Scientist: This site poses a two-part chemical problem: a binder has to satisfy the backbone hydrogen bonds of an exposed strand edge and cover a greasy sheet face with charged residues at its rim. The target is a cupin type-2 domain-containing protein from Parahaliea mediterranea.

Target sequence: MCSLDEIKERLTGEPVEYLEFMRLPSLSCGLYRLGKGSNDMQSPHDDDEVYYVLEGHAMMEIGGERKSVGPGSIVFVGATESHSFFEIDEDMLLLVFFAAASPLVQDSKSRATRYDRFRREAPN

Starting minibinder: MILIVVSGGKVYVYDLKRRDGRFEIELLERDSDDDDEEQERRARRYVRLIAKIMEIIERLLNN

Computed backbone of the complex, before any changes:
């Protein structure tokens, strides 16, 4: 497994950038940069998401509620839930994990089809 | 540590603690009237995923 420092060196310096560096059958992880003052306009995804804040501070809007996040914050966002980061006061760096949503899958054929949808729906 | 969970259009705040090599959670905020067993089951599933993810994070930070 690469170190976090090695992965950070792969970022190109764009103000909004996502770099996937790990992909397993049911879990992927990437490094997400949100520059100060940037606008994180995401659509809901079909996967469950977990954010881990490495650097920076922002607010998250989740449905009708607002929560502050900073280094060490961890946020689980269930599949299809609306969310966004705003009031990005410092350059933010996050780990983002995408995990298979709650399975409605009952057999191996359905699991294979579901895996293909997850890859199509992944952000980047 | 603080775990924020967004599920079913609701937000939950937990305290996530490491004890004896395992993660344990305690609900800190429940502003909805949702106190049913379904929320408990959902929280437990999320904690298992979070525990796996935290192991990955710890390896990344310690390498």
């Amino acid at each position: 497994m690469c170190s976090l420092d090695e992965i950070k060196e792969r970022l190109t310096g764009e103000p909004v950038e996502y770099l996937e560096f790990m992909r397993l059958p049911s879990l992927s992880c990437g490094l997400y940069r949100l520059g100060k003052g940037s606008n994180d306009m995401q659509s809901p995804h079909d996967d469950d998401e977990v954010y881990y804040v490495l650097e920076g501070h922002a607010m998250m809007e989740i449905g009708g509620e607002r929560k502050s996040v900073g280094p060490g914050s961890i946020v689980f966002v269930g599949a299809t839930e609306s969310h966004s980061f705003f009031e990005i006061d410092e350059d933010m760096l996050l780990l983002v994990f995408f995990a298979a949503a709650s399975p409605l899958v009952q057999d191996s054929k359905s699991r294979a089809t579901r895996y293909d949808r997850f890859r199509r729906e992944a952000p980047n | 540590m603080i775990l924020i969970v967004v599920s079913g259009g609701k937000v939950y705040v937990y305290d996530l603690k490491r004890r004896d090599g395992r993660f344990e959670i305690e609900l800190l905020e429940r502003d909805s009237d949702d106190d049913d067993e379904e929320q408990e089951r959902r929280a437990r599933r999320y904690v298992r995923l979070i525990a796996k993810i935290m192991e990955i994070i710890e390896r990344l930070l310690n390498n």

Colleague: Nothing here is measured; structures and outcomes alike are computational predictions. In the starting model, the binder's first strand pairs with target I74, F76 and G78, while its helix covers target V50, Y52, L95 and F97. Each trial adds binder mutations to the parent sequence, the best design so far.

Scientist: Do I2E, V5M and V6L improve binding?

Colleague: Yes, by prediction, and they enter the parent sequence. On the first strand, L6 keeps valine's contacts with target I62, V77 and E81 and also reaches G63. M5 still rests on target F76, and E2 only grazes the target. Leucine's reach may help, but the three share the credit.

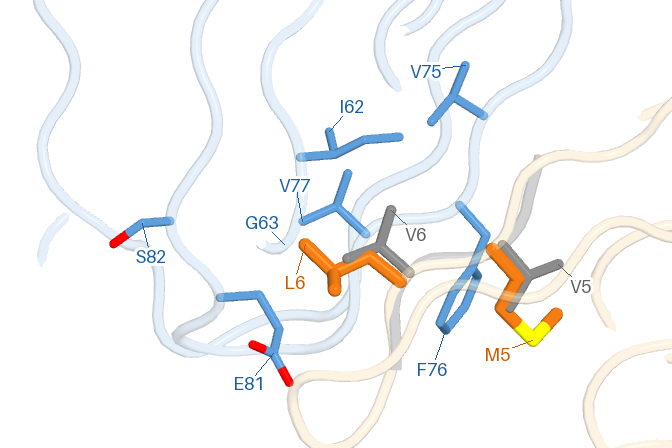
V6L and V5M near target I62, G63 and F76, with old side chains gray, new ones orange and target residues blue. Throughout, dashed lines are the polar contacts of just the one model drawn; the text follows the consensus of the predictions, so the two can differ.

Scientist: Is it correct that the L6Q, L49Y and L60F variant outperforms the parent?

Colleague: Incorrect; it is predicted to do far worse. Polar Q6 loses target G63. On the helix, Y49 loses target A99, and F60 keeps target F21 but trades M1 and L95 for I7. Three nonpolar fits change together, so any could be responsible.

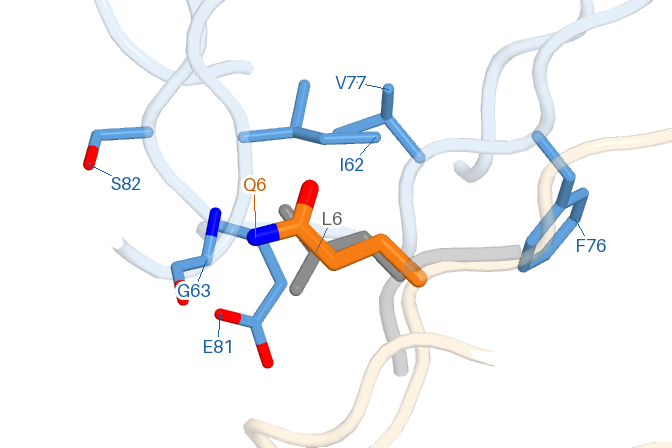
L6Q beside target I62, G63 and E81.

Scientist: Characterise the outcome of L6Y, L49G and N63D.

Colleague: Predicted binding is impaired. Y6 keeps leucine's contacts and adds a hydrogen bond to target E81, while the terminal D63 meets target S3. G49 has no side chain to cover target A99, and glycine tends to destabilise helices, which makes it a plausible culprit.

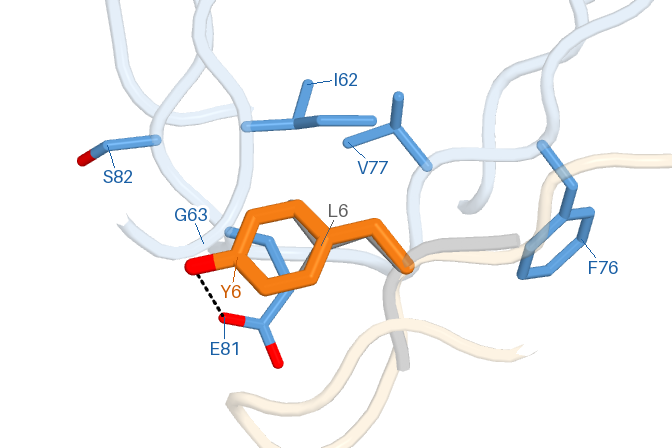
L6Y beside target I62, G63 and E81.

Scientist: Is binding preserved, improved or reduced following G8R, G9N, R45S and L61K?

Colleague: Preserved, in the prediction, so the parent stays. Loop positions 8 and 9 bond to target E81 through their backbone, which the new residues still supply. Position 45 makes no steady contact either way. K61, near the helix end, gains a hydrogen bond to target Y52 without net benefit.

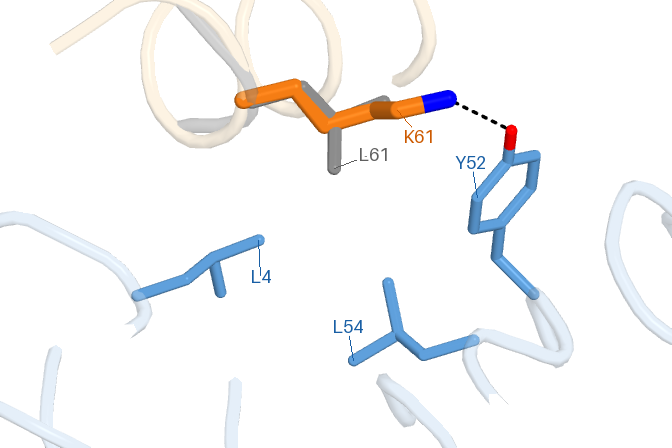
L61K near target L4, Y52 and L54.

Scientist: If we swap in E2R, L3I, V11I and M54K, does the binder hold on differently?

Colleague: Yes, its predicted grip weakens. Positions 2, 3 and 11 keep their partners, but K54 loses methionine's light touch on target I74, and binder L6 loses packing against target G63 and E81. A charge beside the greasy face may be unwelcome.

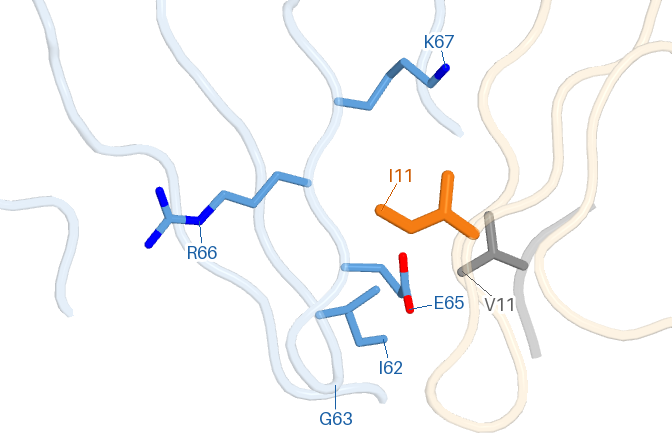
V11I near target I62 and E65.

Scientist: Rate D20G and Y46K as a modification.

Colleague: Most likely neutral for predicted binding, so neither is kept. Loop position 20 makes no steady target contact. On the helix, K46 packs against target F76 as tyrosine does and adds a salt bridge to D48. Exposed salt bridges often barely repay the cost of displacing water.

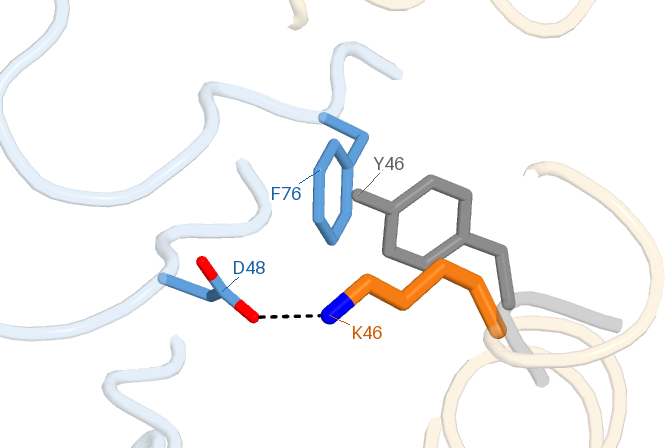
Y46K beside target D48 and F76.

Scientist: Do M5L, E40R and I57V improve binding?

Colleague: No, the prediction is roughly neutral, and the parent stands. L5 still meets target F76, position 40 stays out of contact, and the smaller V57 still reaches target Y52 and F97. These conservative interface swaps seem tolerated.

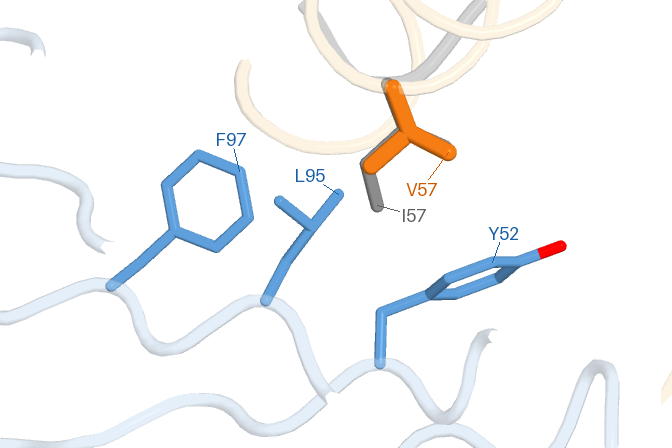
I57V near target Y52, L95 and F97.

Scientist: Does the S7L, R42L and Y46K variant outperform the parent?

Colleague: It does, by prediction, and becomes the new parent. K46 again bridges to target D48. L7, ending the first strand, brushes target F76 and G78 as well as E81, while L42 makes no steady contact. Since Y46K gave no gain alongside D20G, its new companions probably matter.

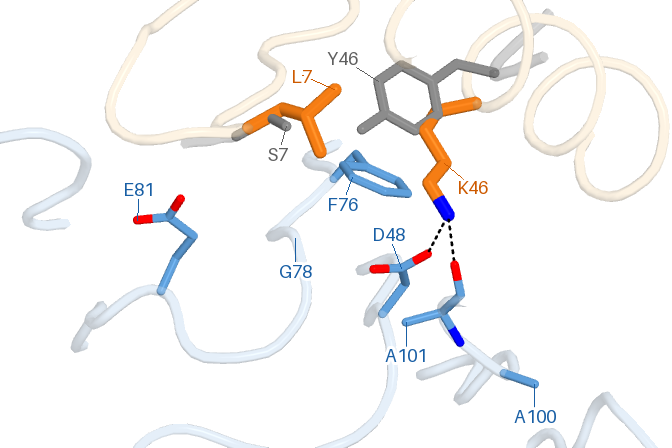
Y46K and S7L near target D48, F76, G78 and E81.

Scientist: Characterise the outcome of I4Q, M5I, L16V and L49V.

Colleague: Predicted binding is severely impaired, and the binder shifts position. Binder residues 4 and 6 lose their backbone bonds to the target strand, and Q4 and I5 merely graze target R117. V16 makes no steady contact, and V49 only brushes target A99. Glutamine favors strands less than isoleucine, which may undermine the pairing.

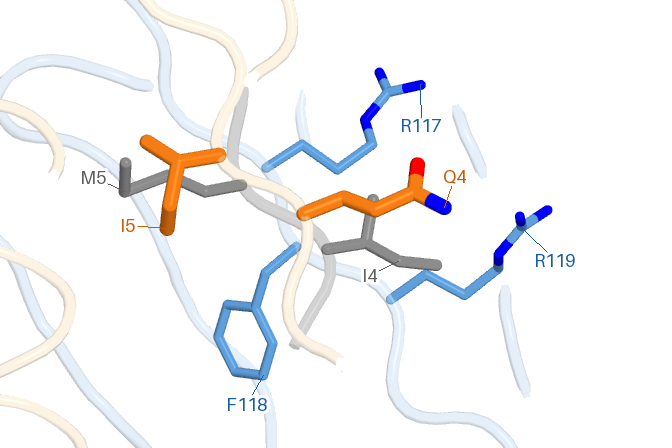
I4Q and M5I near target R117, F118 and R119, with the old binder laid onto the new pose.

Scientist: Is binding preserved, improved or reduced following L3D, D31G and K46T?

Colleague: Sharply reduced, in the model. D3 exchanges packing on target I74 and V75 for a salt bridge to K67, and binder I4 loses its backbone bonds. T46 gives up the bridge to target D48, while G31 removes a like charge near target E65. Aspartate, a poor strand former, plausibly disrupts the pairing.

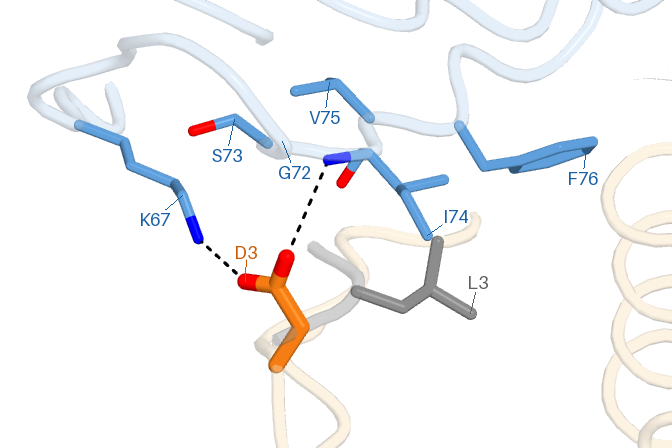
L3D near target K67, I74 and V75.

Scientist: If we swap in L49H, M54F and L61S, does the hold change?

Colleague: Yes, the predicted hold is far weaker. F54 adds target Y52 to its contact with I74, but H49 and S61 make no steady contact, and binder I53 and I56 lose target V50 and M22. The helix seems to sit less snugly.

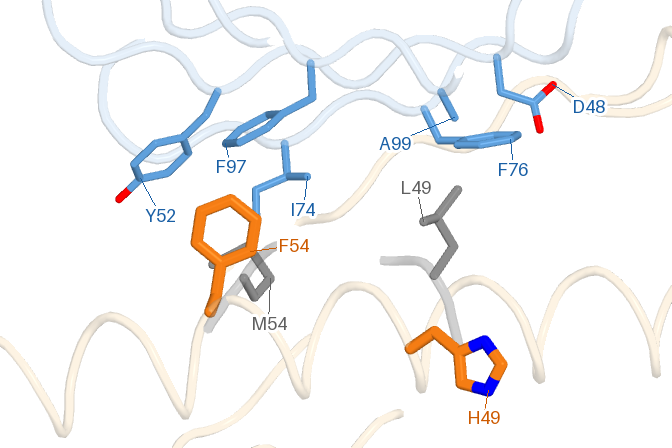
M54F and L49H near target Y52, I74, F76 and A99.

Scientist: Rate L6G, R45W and L61I.

Colleague: Most likely harmful to predicted binding. G6 keeps its backbone bonds but loses all packing on target I62, G63 and E81. W45 picks up target P103, and I61 stays on target Y52. Backbone pairing alone appears insufficient at position 6.

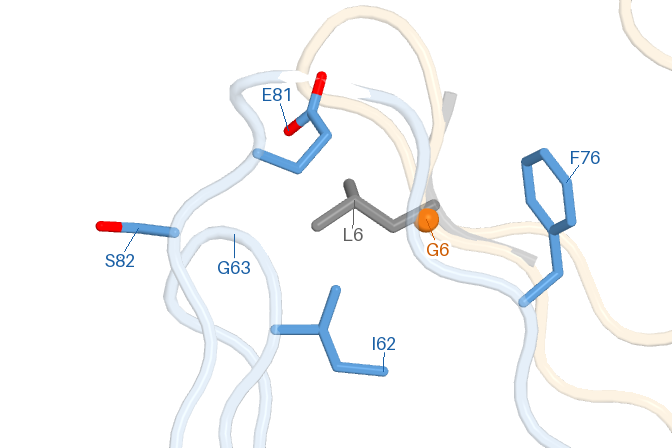
L6G near target I62, G63 and E81.

Scientist: Do L16I, D34N, I50V and I57V improve binding?

Colleague: Yes, by prediction, and all four join the parent. I16, on the second strand, now grazes target I74, while N34 stays out of contact. Binder V50 keeps target F76 but loses target V50, and V57 retains its partners. Binder M54 gains target Y52, so smaller side chains may let the helix settle, though the contacts give no clear explanation.

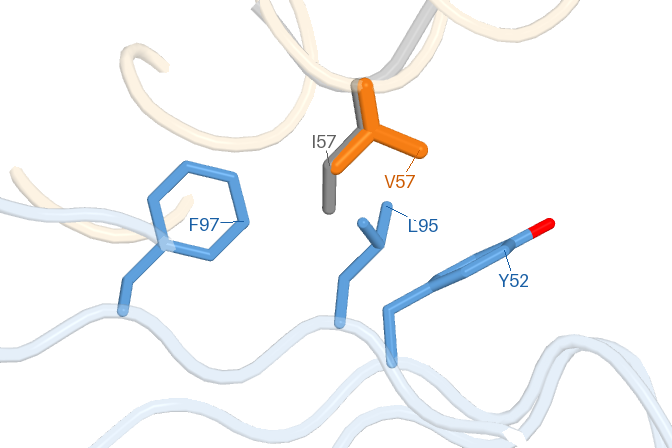
I57V against target Y52, L95 and F97.

Scientist: Is it correct that the M1S and D31S variant outperforms the parent?

Colleague: Correct, as modelled, and both carry forward. Loop residue S31 removes a negative charge near target E65, plausibly easing repulsion. S1 gives up methionine's packing on target I74, but binder I16 now packs there, and binder V11 gains target G63. Either mutation could contribute.

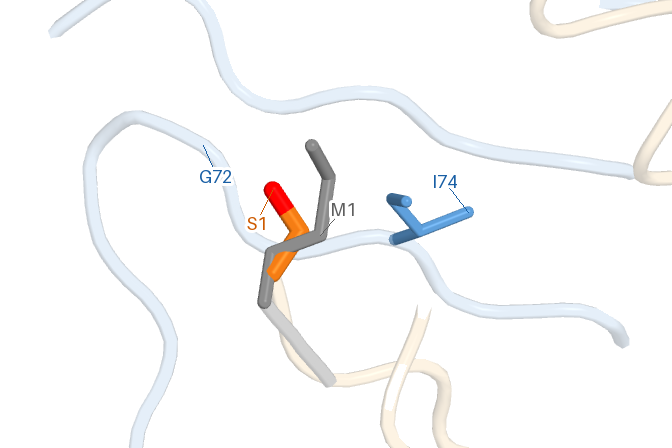
M1S near target G72 and I74.

Scientist: Characterise the outcome of E2Y, L3F and R59A.

Colleague: Predicted binding is unchanged, so the parent stays. Y2 keeps the backbone bond to target I74, and F3 packs on target I74 and F76 rather than I74 and V75. A59 loses target M1 at no evident cost. Position 3 apparently accommodates an aromatic ring.

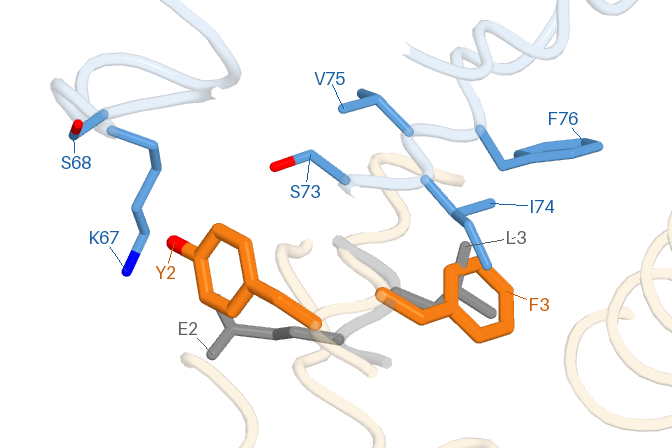
L3F and E2Y near target I74, V75 and F76.

Scientist: Is binding preserved, improved or reduced following S1M, L6V and K46Y?

Colleague: Greatly reduced, by prediction. All three restore starting residues. V6 loses target G63, and Y46 replaces the salt bridge to target D48 with a hydrogen bond and packing. Binder M1 returns to target I74, while binder E2 and I16 lose their contacts there. This supports the earlier changes collectively, without singling one out.

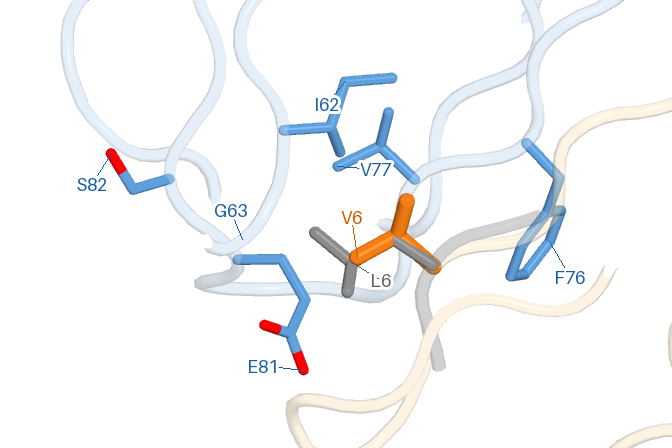
L6V near target I62, G63 and E81.

Scientist: If we swap in I16R and M54A, does the binder hold on differently?

Colleague: Yes, it is expected to hold less well. R16 still packs on target I74, but A54 loses target Y52 and only skims I74. Binder I53 and I56 also shed contacts, suggesting that methionine helps seat the helix, although arginine's charge could contribute.

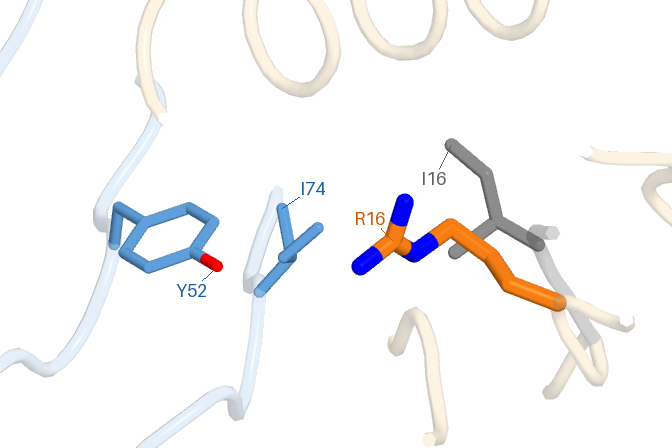
I16R near target Y52 and I74.

Scientist: Rate S31K, L49I and I53M.

Colleague: Most likely harmful, in the prediction. K31 forms a salt bridge with target E65 but sits near the positive target K67. I49 loses target A99, and M53 loses target L27. The helix seems to need a particular shape as well as hydrophobicity.

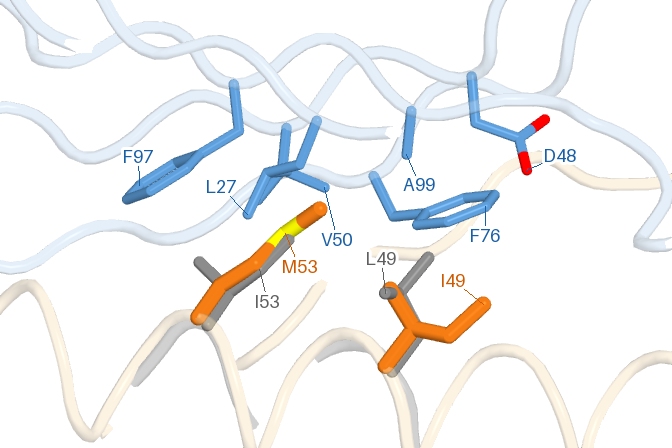
I53M and L49I near target L27, V50, F97 and A99.

Scientist: Do V11Y and M54F improve binding?

Colleague: No, predicted binding worsens. Y11, on the second strand, keeps target E65 but loses G63. F54 retains target Y52 and I74, yet binder I16 and I56 lose target I74 and M22. The rings may crowd their neighbours.

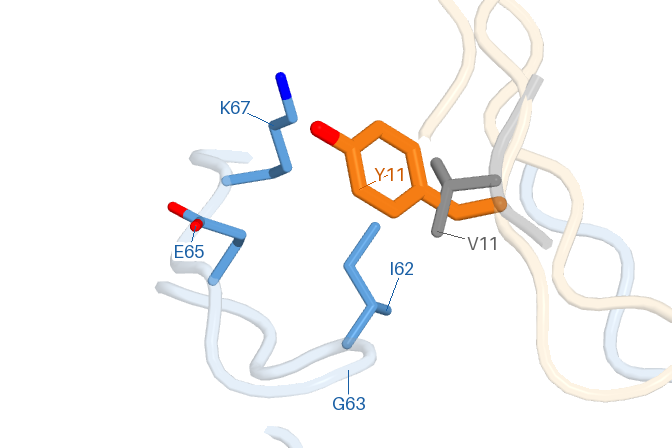
V11Y near target G63 and E65.

Scientist: Which design is best overall, and what does this target want?

Colleague: The parent formed by adding M1S and D31S, which has a confidently modelled interface and is predicted to bind far better than the start.

Best design: SELIMLLGGKVYVYDIKRRDGRFEIELLERSSDNDDEEQERLARRKVRLVAKIMEIVERLLNN

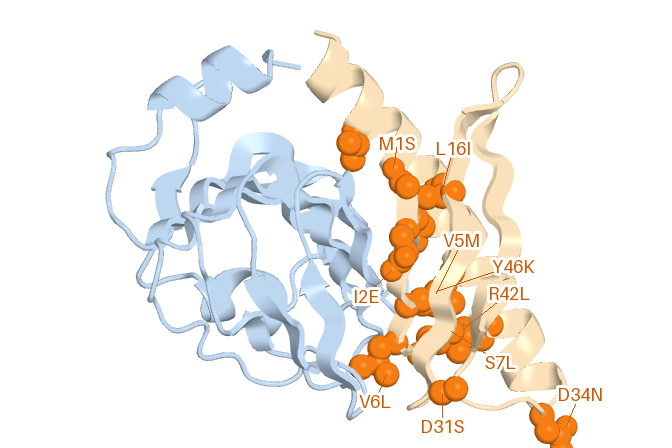
The final complex, with the target pale blue, the binder pale orange and side chains that differ from the start as orange spheres.

Colleague: The predictions favor a first strand whose residues 2, 4 and 6 pair with target I74, F76 and G78, followed by a loop whose backbone bonds to target E81. They favor nonpolar side chains at binder positions 3 to 5, and leucine at 6 against target I62 and G63.

On the helix, they favor aliphatic L49, V50, I53, I56, V57 and L60, plus flexible M54, covering the sheet face around target Y52, F76, L95, F97 and A99. At the rim, the best design sets K46 against target D48 and a neutral S31 near target E65.

Avoid polar residues at binder positions 3 and 4, and be wary of replacing L6, L49 or M54: every such variant fares worse in the predictions, though always with other mutations present. An added salt bridge or hydrogen bond does not appear to make up for lost pairing or packing.